# Designing a minibinder against NAD(+) synthetase

The target was NH(3)-dependent NAD(+) synthetase.

Target sequence: MASKVALPVGELVPRFKEEQVFIIEAFLIHCLRESGRKGVVLGLSGGVDSALVAKLCADALGPQRVLAVAMPDGRGGKDLKDAKKFAKLLGIDLRIIGISPIVTSVEKRLLAFQADQVARGNLRARARMIVLYFIANTEGRIVMGTGNKSELLTGYFTLHGDGAADFLPIGDLYKTQVREMARYLALLPEIVEKVPTAGLWPGQTDEGELGISYDELDRILLGIELQLDPEAIAQKGGVPLDHVTYVQKLVASSIHKRKMPLIPKVGARTIGLDWRA

Starting binder sequence: GKLTREEEYAYRRAMRQRVRRFIIEFLRKNDGTINDEIYEKMREEIREILKEFRKEFRELEEEEE

Computed backbone of the complex, before any changes:
């Protein structure tokens, strides 16, 4: 037998490293320079992901080049108050654009269709995407998305909604790493420790909808990234095997959300497959 | 002695400023072009800068004791 490598229980945990901050900042500087655009625009929800992206952009590019957009559906509440406080702290411009009129206009035109809660939530995410891209196009800005690696791998985002962005600065960080980086950068505790939510309907939480905590999820996802067998993931991550299997299904079933639309190969070179051969 | 919370923030700010100066110059020297090889070189140099800065900071801390 090849030597047995004992994998300690609970060590399969994504770790924050200081250089990740600087590598992301270098990426942001490069992206803006290459684009020739005058700045960036992002949705600021009052949650930790958008706050971290806003902080990274402000630190890398200067606060004058960052436009934050808060997009409440109805009255803003605590999340809007947190977003306002955070934007002021960073010294970045904040625009508040309610999306209720957009959502209502679409719903009124489509009354014949029986939308469930997910479809209604996706409408809100896509309305926000429309607002961000209109501003970006009008003001010569790059849309910075706020999706993290945990969301990307599980497909926990709205395709062409909050998943639509020009760049995803924190897309290679798991949710738990996002929180650690936010603590390292001394973001407001009320934002860092907030229960994760997509804010698509009242009472919605990420972990409630995903059916698993981010702590367990990220351990499993790291094991998948490292190409470990499911049993090794369960042992090393200290998680039940059926949770590993569940997460594997989420990752497999959402692969289409992580790629360009699939294009059937009928020519010599196919975009998104072998164009660069 | 121990550093106050404010002194730790000042230390981290100084470190980030030094790394930012490096990033700007590094990107300028490479015509702003970034690929995997250039990113790996940049990451390696950032790690060295962080190591050097932590060593300098530790030496200053010892001198003030």
């Amino acid at each position: 037998m090849a030597s047995k490598v004992a994998l300690p229980v609970g060590e399969l945990v994504p770790r924050f490293k200081e250089e990740q901050v600087f590598i992301i900042e270098a990426f942001l500087i490069h992206c803006l320079r290459e684009s020739g655009r005058k700045g960036v625009v992002l949705g600021l929800s009052g949650g930790v992901d958008s706050a971290l992206v806003a902080k990274l952009c402000a630190d890398a590019l200067g606060p004058q080049r960052v436009l934050a957009v808060a997009m409440p559906d109805g009255r803003g509440g605590k999340d809007l108050k947190d977003a306002k406080k955070f934007a002021k702290l960073l010294g970045i411009d904040l625009r508040i654009i309610g999306i209720s009129p957009i959502v209502t206009s679409v719903e009124k035109r489509l009354l014949a269709f029986q939308a469930d809660q997910v479809a209604r939530g996706n409408l809100r995410a896509r309305a926000r995407m429309i607002v961000l891209y209109f501003i970006a196009n009008t003001e010569g800005r790059i849309v910075m998305g706020t999706g993290n690696k945990s969301e990307l791998l599980t497909g926990y985002f709205t395709l062409h909604g909050d998943g639509a962005a020009d760049f995803l600065p924190i897309g290679d960080l798991y949710k738990t790493q996002v929180r650690e980086m936010a603590r390292y950068l001394a973001l407001l505790p009320e934002i860092v420790e907030k229960v994760p939510t997509a804010g698509l309907w009242p009472g919605q939480t990420d972990e409630g909808e995903l059916g698993i905590s981010y702590d367990e999820l990220d351990r499993i996802l790291l094991g998948i990234e490292l190409q470990l067998d499911p049993e090794a993931i369960a042992q090393k991550g200290g998680v039940p095997l059926d949770h590993v299997t569940y997460v594997q299904k989420l990752v497999a079933s959402s692969i289409h959300k992580r790629k360009m639309p699939l294009i059937p190969k009928v020519g010599a070179r196919t975009i998104g497959l072998d164009w660069r051969a | 002695g121990k550093l106050t919370r404010e002194e730790e923030y000042a230390y981290r700010r100084a470190m980030r400023q030094r790394v930012r100066r490096f990033i700007i110059e590094f990107l300028r020297k490479n015509d702003g072009t970034i690929n995997d090889e250039i990113y790996e070189k940049m990451r390696e140099e950032i790690r060295e800068i962080l190591k050097e800065f932590r060593k300098e900071f530790r030496e200053l801390e010892e001198e003030e004791e």

Every structure and change in binding described here was computed rather than measured.

## Along the binder's two helices

The first variant, Arg43Leu/Ile46Leu, was predicted to impair binding. It removed a positive charge from the binder's second helix and reshaped a nearby hydrophobic side chain. Neither it nor the starting design could be placed reliably on the target, so contacts offered no explanation. The start remained the baseline, the design on which new mutations were made.

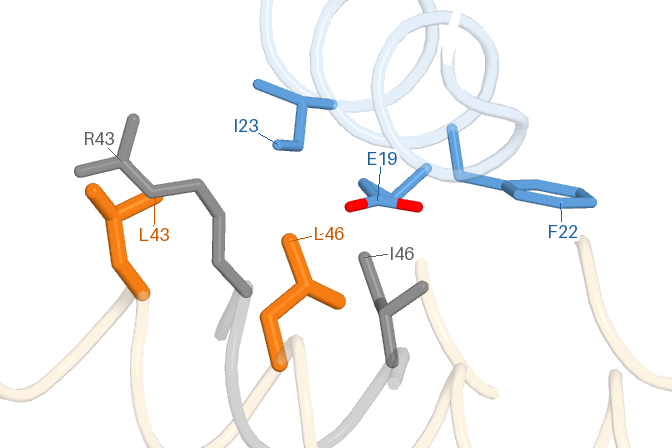
Arg43Leu and Ile46Leu, with old side chains in gray, new ones in orange, and target Glu19, Phe22 and Ile23 in blue. The close-ups each come from a single predicted structure, whose polar contacts are dashed; the discussion ignores those that don't recur across predictions.

Tyr9Val left predicted affinity about the same. Trading an aromatic ring in the first helix for a small branched side chain brought no well-defined binding mode, and the mutation was dropped.

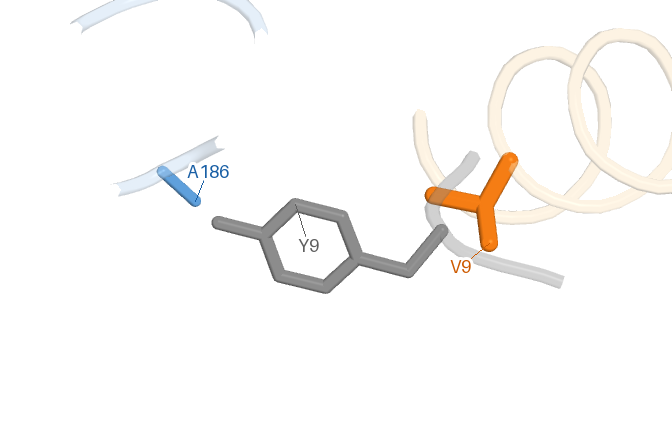
Tyr9Val with target Ala186.

With Arg12Phe/Met15Leu/Arg16Val, predicted affinity decreased. The first helix lost two charges and became greasier, but that did not settle the binder on the target. There were no trustworthy contacts to interpret, and the baseline stood.

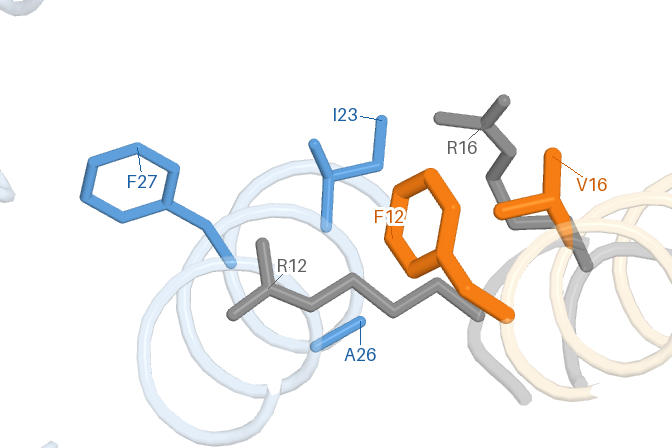
Arg12Phe and Arg16Val with target Ile23, Ala26 and Phe27, the old binder overlaid on the new pose.

Tyr9Phe/Arg20Leu/Leu27Val made little difference to predicted binding. These first-helix mutations removed a hydroxyl, a charge and some hydrophobic bulk, respectively. The binder's placement stayed uncertain, and none was kept.

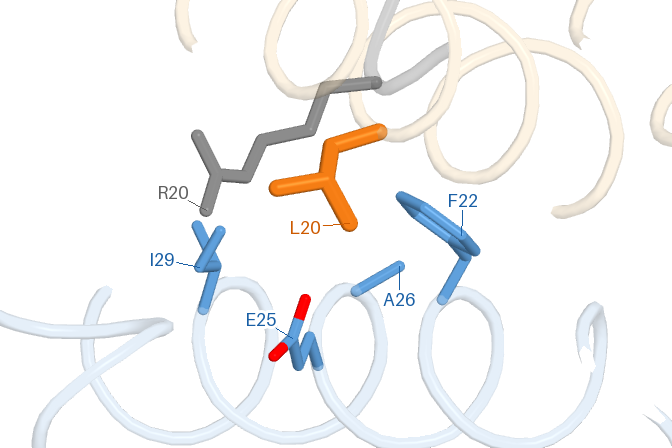
Arg20Leu with target Phe22, Glu25, Ala26 and Ile29, the old binder overlaid on the new pose.

Arg16Trp/Arg43Ile was predicted to bind more weakly and was set aside. One arginine in each helix gave way to a hydrophobic residue, again without a dependable model of the complex to show why the variant suffered.

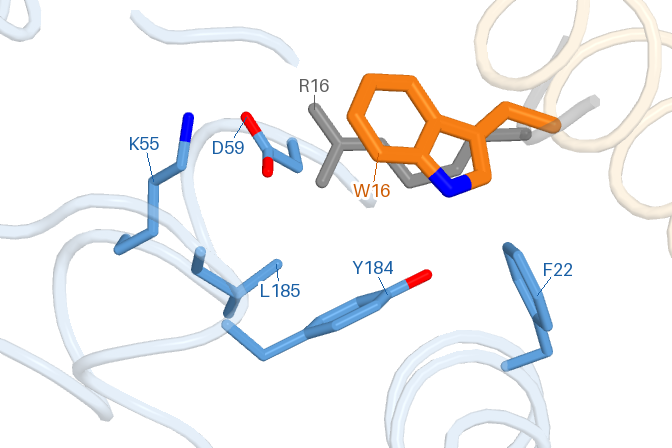
Arg16Trp with target Phe22, Lys55, Asp59, Tyr184 and Leu185.

Predicted affinity held roughly steady with Tyr11Phe. This mutation only took the hydroxyl off a ring in the first helix. It left the binding mode unresolved and was not adopted.

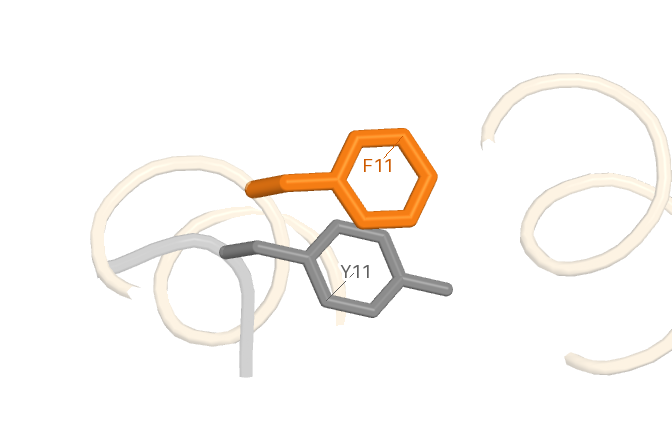
Tyr11Phe, with no target residue near enough to draw.

Ile46Phe was predicted to impair binding. It put a broad aromatic ring in place of a branched aliphatic side chain in the second helix. The loss belonged to this mutation alone, though its structural cause was unclear, as neither design had a reliable placement. Ile46 stayed.

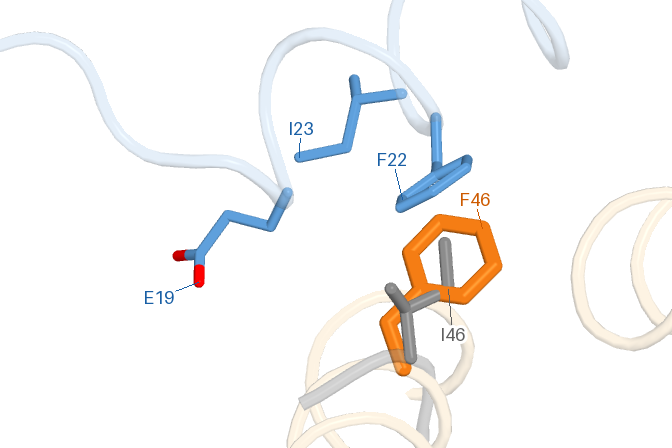
Ile46Phe with target Glu19, Phe22 and Ile23.

## Around target Ala26 and His30

Ile24Arg/Met42Leu was predicted to improve binding. Where there had been no settled arrangement, binder Arg24 in the first helix now grazed target Ile29, Asp59 and Ala60, while Leu42 in the second helix brushed target Ala26. An arginine may suit the neighborhood of an aspartate better than an isoleucine does, but the contacts were light and neither mutation was tested alone. The pair became the new baseline.

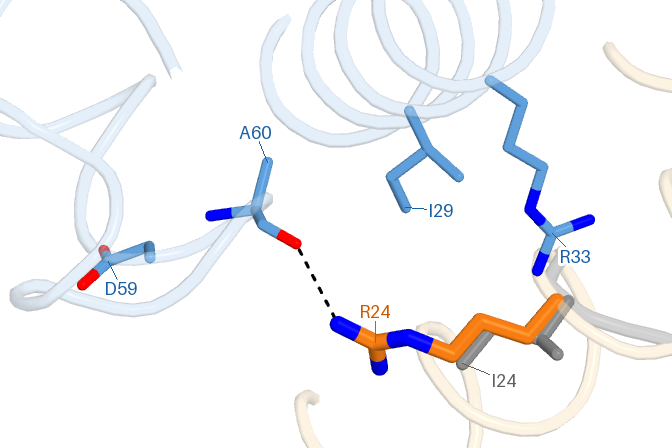
Ile24Arg with target Ile29, Arg33, Asp59 and Ala60.

With Tyr39Trp, predicted affinity increased greatly. The tyrosine, in the second helix, had made no consistent contact, whereas the tryptophan lay against target Ala26, Phe27 and His30. Farther along the same helix, binder Ile46 gained contact with target Ile23.

Alanine's tiny side chain leaves room on a helix surface, and the larger indole ring probably covered that space while reaching the neighboring aromatic residues. The gain at Ile46 suggested that it also helped seat the rest of the helix. Trp39 joined the baseline.

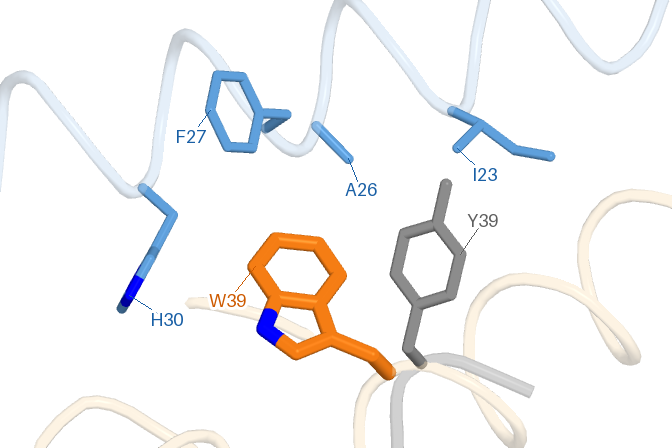
Tyr39Trp with target Ile23, Ala26, Phe27 and His30.

Leu27Phe/Asp31Glu/Arg43Ile was predicted to bind more weakly. In the first helix, Phe27 preserved leucine's contacts with target Ala26 and Ile29 and its backbone hydrogen bond to target Arg33, and also pressed against target His30 and Arg33. In the loop, Asp31 had only skimmed target Arg33 and Glu34, while Glu31 made a backbone hydrogen bond to that arginine. Ile43 rested on target Ile23, as Arg43 had.

Elsewhere, however, binder Ile46 lost its hold on target Glu19 and Ile23, and binder Leu50 came away from target Glu18. The gains near the loop may have come at the expense of the second helix's fit. The variant was discarded.

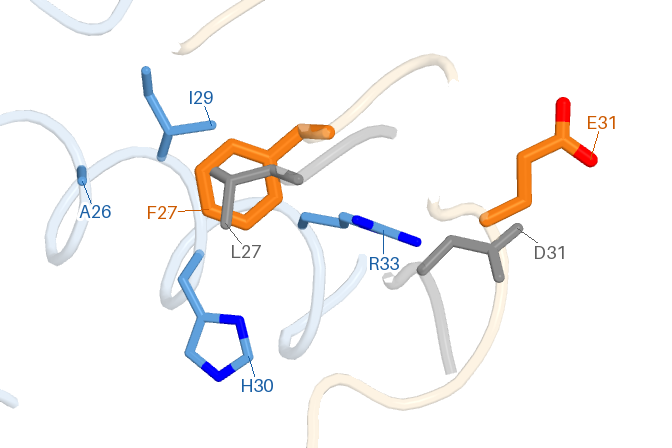
Leu27Phe and Asp31Glu with target Ala26, Ile29, His30 and Arg33.

For Arg20Lys/Leu27Gln/Ile46Ser, predicted affinity decreased sharply. In the baseline, binder Arg20 lay against target Phe22 and Asp59 and formed salt bridges with target Glu25 and Asp59. Leu27 covered target Ala26 and Ile29, and Ile46 fitted against target Glu19, Phe22 and Ile23. After the mutations, the binder no longer had a credible position on the target.

Lysine keeps the charge but lacks arginine's broad hydrogen-bonding group, while glutamine and serine are poor substitutes on a nonpolar surface. Any or all of these changes could have been responsible, and none was carried forward.

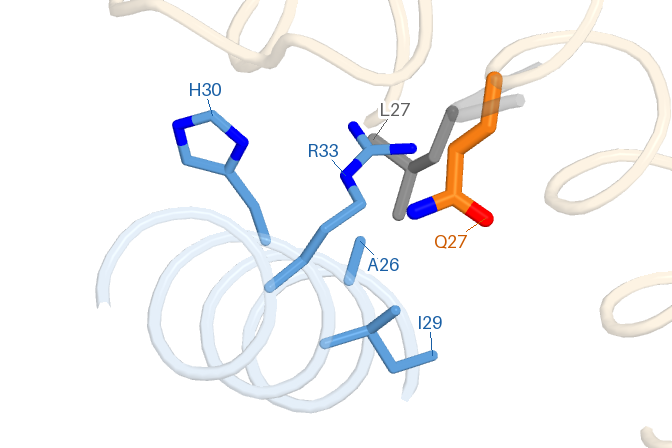
Leu27Gln with target Ala26, Ile29, His30 and Arg33, the variant overlaid on the earlier design's pose.

## The binder's loop and target Arg33

Met15Asn/Val19Leu/Ile34His left predicted binding essentially unchanged. In the first helix, Asn15 gave up methionine's faint contacts with target Glu18 and Tyr184, and Leu19 met target Phe22 just as valine had. In the loop, His34 stayed against target His30 and added a hydrogen bond to it, but binder Asp31 came close to the similarly charged target Glu34. Small gains and losses may have canceled, and the baseline was retained.

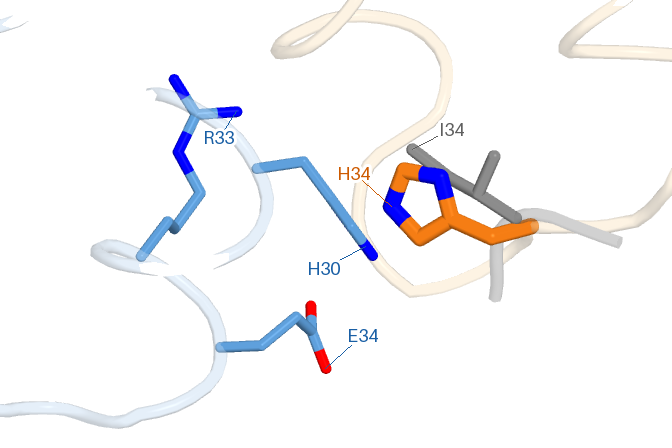
Ile34His with target His30, Arg33 and Glu34.

Arg28Asp was predicted to bind about as tightly as the baseline. Reversing this charge in the first helix turned a glancing contact with target Arg33 into a salt bridge. Meanwhile, binder Leu27 lost both its contact with target Ala26 and its backbone hydrogen bond to target Arg33. The new ion pair seemed to replace existing interactions without adding much, and the variant was not taken up.

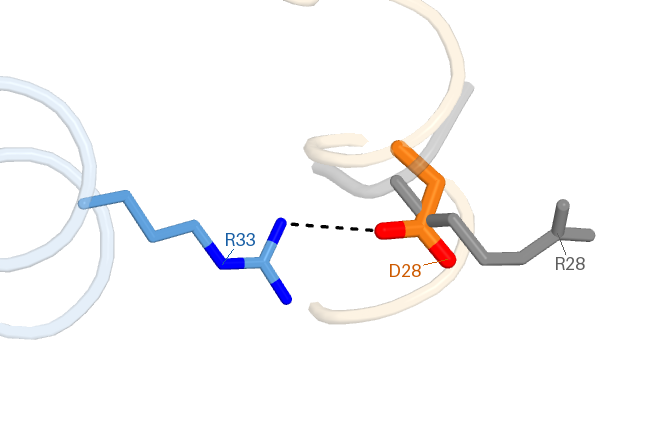
Arg28Asp with target Arg33.

Asp31Glu on its own had no appreciable effect on predicted affinity. Aspartate had been at the fringe of target Arg33 and Glu34, and the longer glutamate found no lasting contact. This loop side chain probably contributed little, which also made it a less likely cause of the earlier loss alongside Leu27Phe and Arg43Ile. Asp31 remained.

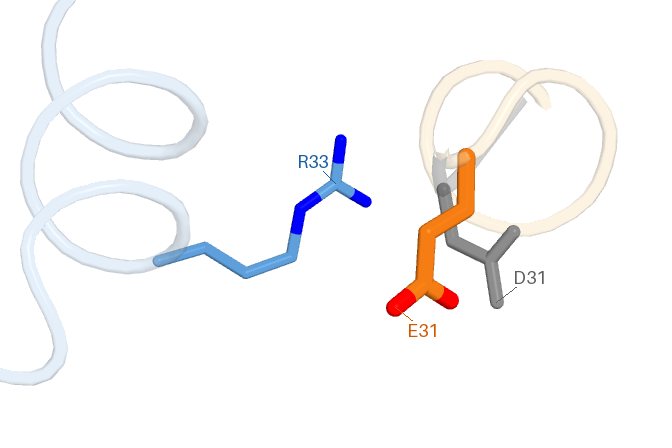
Asp31Glu with target Arg33.

## The first helix and target Phe22

Arg12Asn/Ile23Glu/Asp31Asn was predicted to impair binding. Asn12 lost arginine's slight contact with target Glu18, and Asn31 kept only a marginal one with target Arg33. Binder Glu23 still lay against target Phe22 and Ala26, as isoleucine had, but brought a negative charge close to target Glu25.

A carboxylate on a hydrophobic patch must shed water, and a neighboring acid adds repulsion. That was a plausible cause of the loss, though Ile23Glu was never tested separately. The baseline did not change.

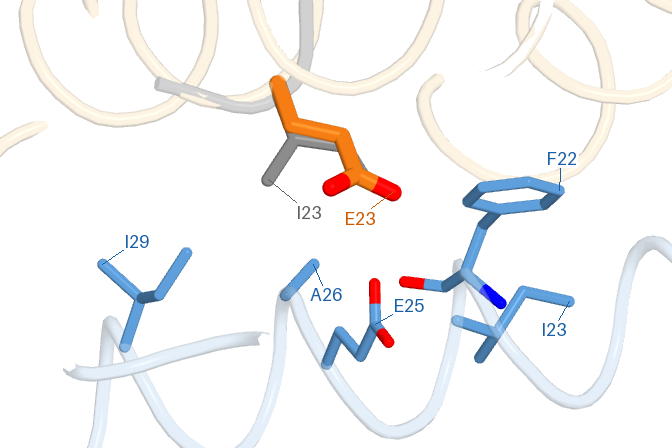
Binder Ile23Glu with target Phe22, Ile23, Glu25, Ala26 and Ile29.

Arg16Met/Ile23Val/Arg28Asp was predicted to bind more tightly. Met16 kept arginine's contact with target Phe22 but not the one with target Tyr184. Binder Arg12 now settled against that tyrosine and hydrogen-bonded to its backbone. The smaller Val23 held on to target Ala26 while letting go of Phe22. Asp28 again formed a salt bridge with target Arg33, and binder Leu27 again lost its backbone hydrogen bond, although this time it stayed on target Ala26.

Since Arg28Asp alone had been neutral, the gain probably depended on one or both of its companions. Methionine may have given target Phe22 an uncharged, flexible partner while making room for Arg12. All three mutations were kept.

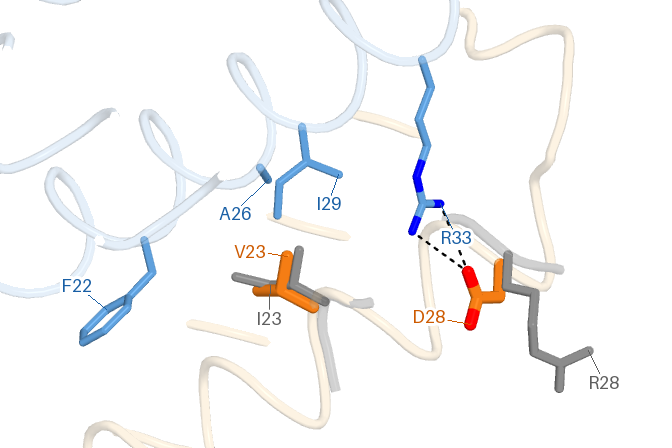
Ile23Val and Arg28Asp with target Phe22, Ala26, Ile29 and Arg33.

## The whole interface

The best design combined Arg16Met/Ile23Val/Ile24Arg/Arg28Asp/Tyr39Trp/Met42Leu. It was predicted to bind far more tightly than the start, through an interface that was modelled with confidence.

Final binder sequence: GKLTREEEYAYRRAMMQRVRRFVREFLDKNDGTINDEIWEKLREEIREILKEFRKEFRELEEEEE

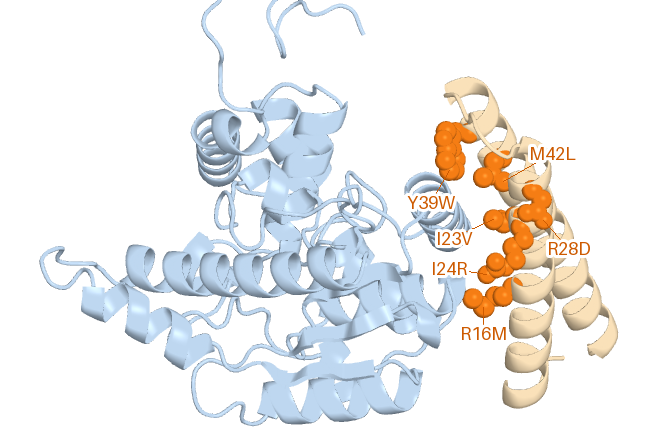
The final complex, with the target in pale blue, the binder in pale orange and side chains that differ from the start as orange spheres.

The predictions favored a binder that covered the target's helical stretch from Phe22 to His30 with nonpolar side chains. The clearest single gain came from tryptophan at binder position 39, against target Ala26, Phe27 and His30. Smaller hydrophobic binder residues completed the patch: Met16 and Val19 on target Phe22, Val23 on target Ala26, Leu27 on target Ala26 and Ile29, Ile34 on target His30, and Ile46 and Leu50 around target Glu19 and Phe22.

Around that patch, the favored design largely complemented the target's charges. Binder Arg20 paired with target Glu25 and Asp59, Arg54 with target Glu18 and Glu19, and Asp28 with target Arg33, although that last bridge brought no predicted gain by itself. Binder Arg12 and Arg24 hydrogen-bonded to the target backbone at Tyr184 and Ala60, respectively.

The predictions argued for keeping isoleucine at binder position 46, since every variant that replaced it fared worse. More tentatively, because these mutations came in groups, they disfavored an acid at position 23, a polar or aromatic residue at 27, lysine at 20 and hydrophobic replacements for Arg43. Extra hydrophobicity or a new polar bond was not enough in itself, particularly when other contacts were lost along the way.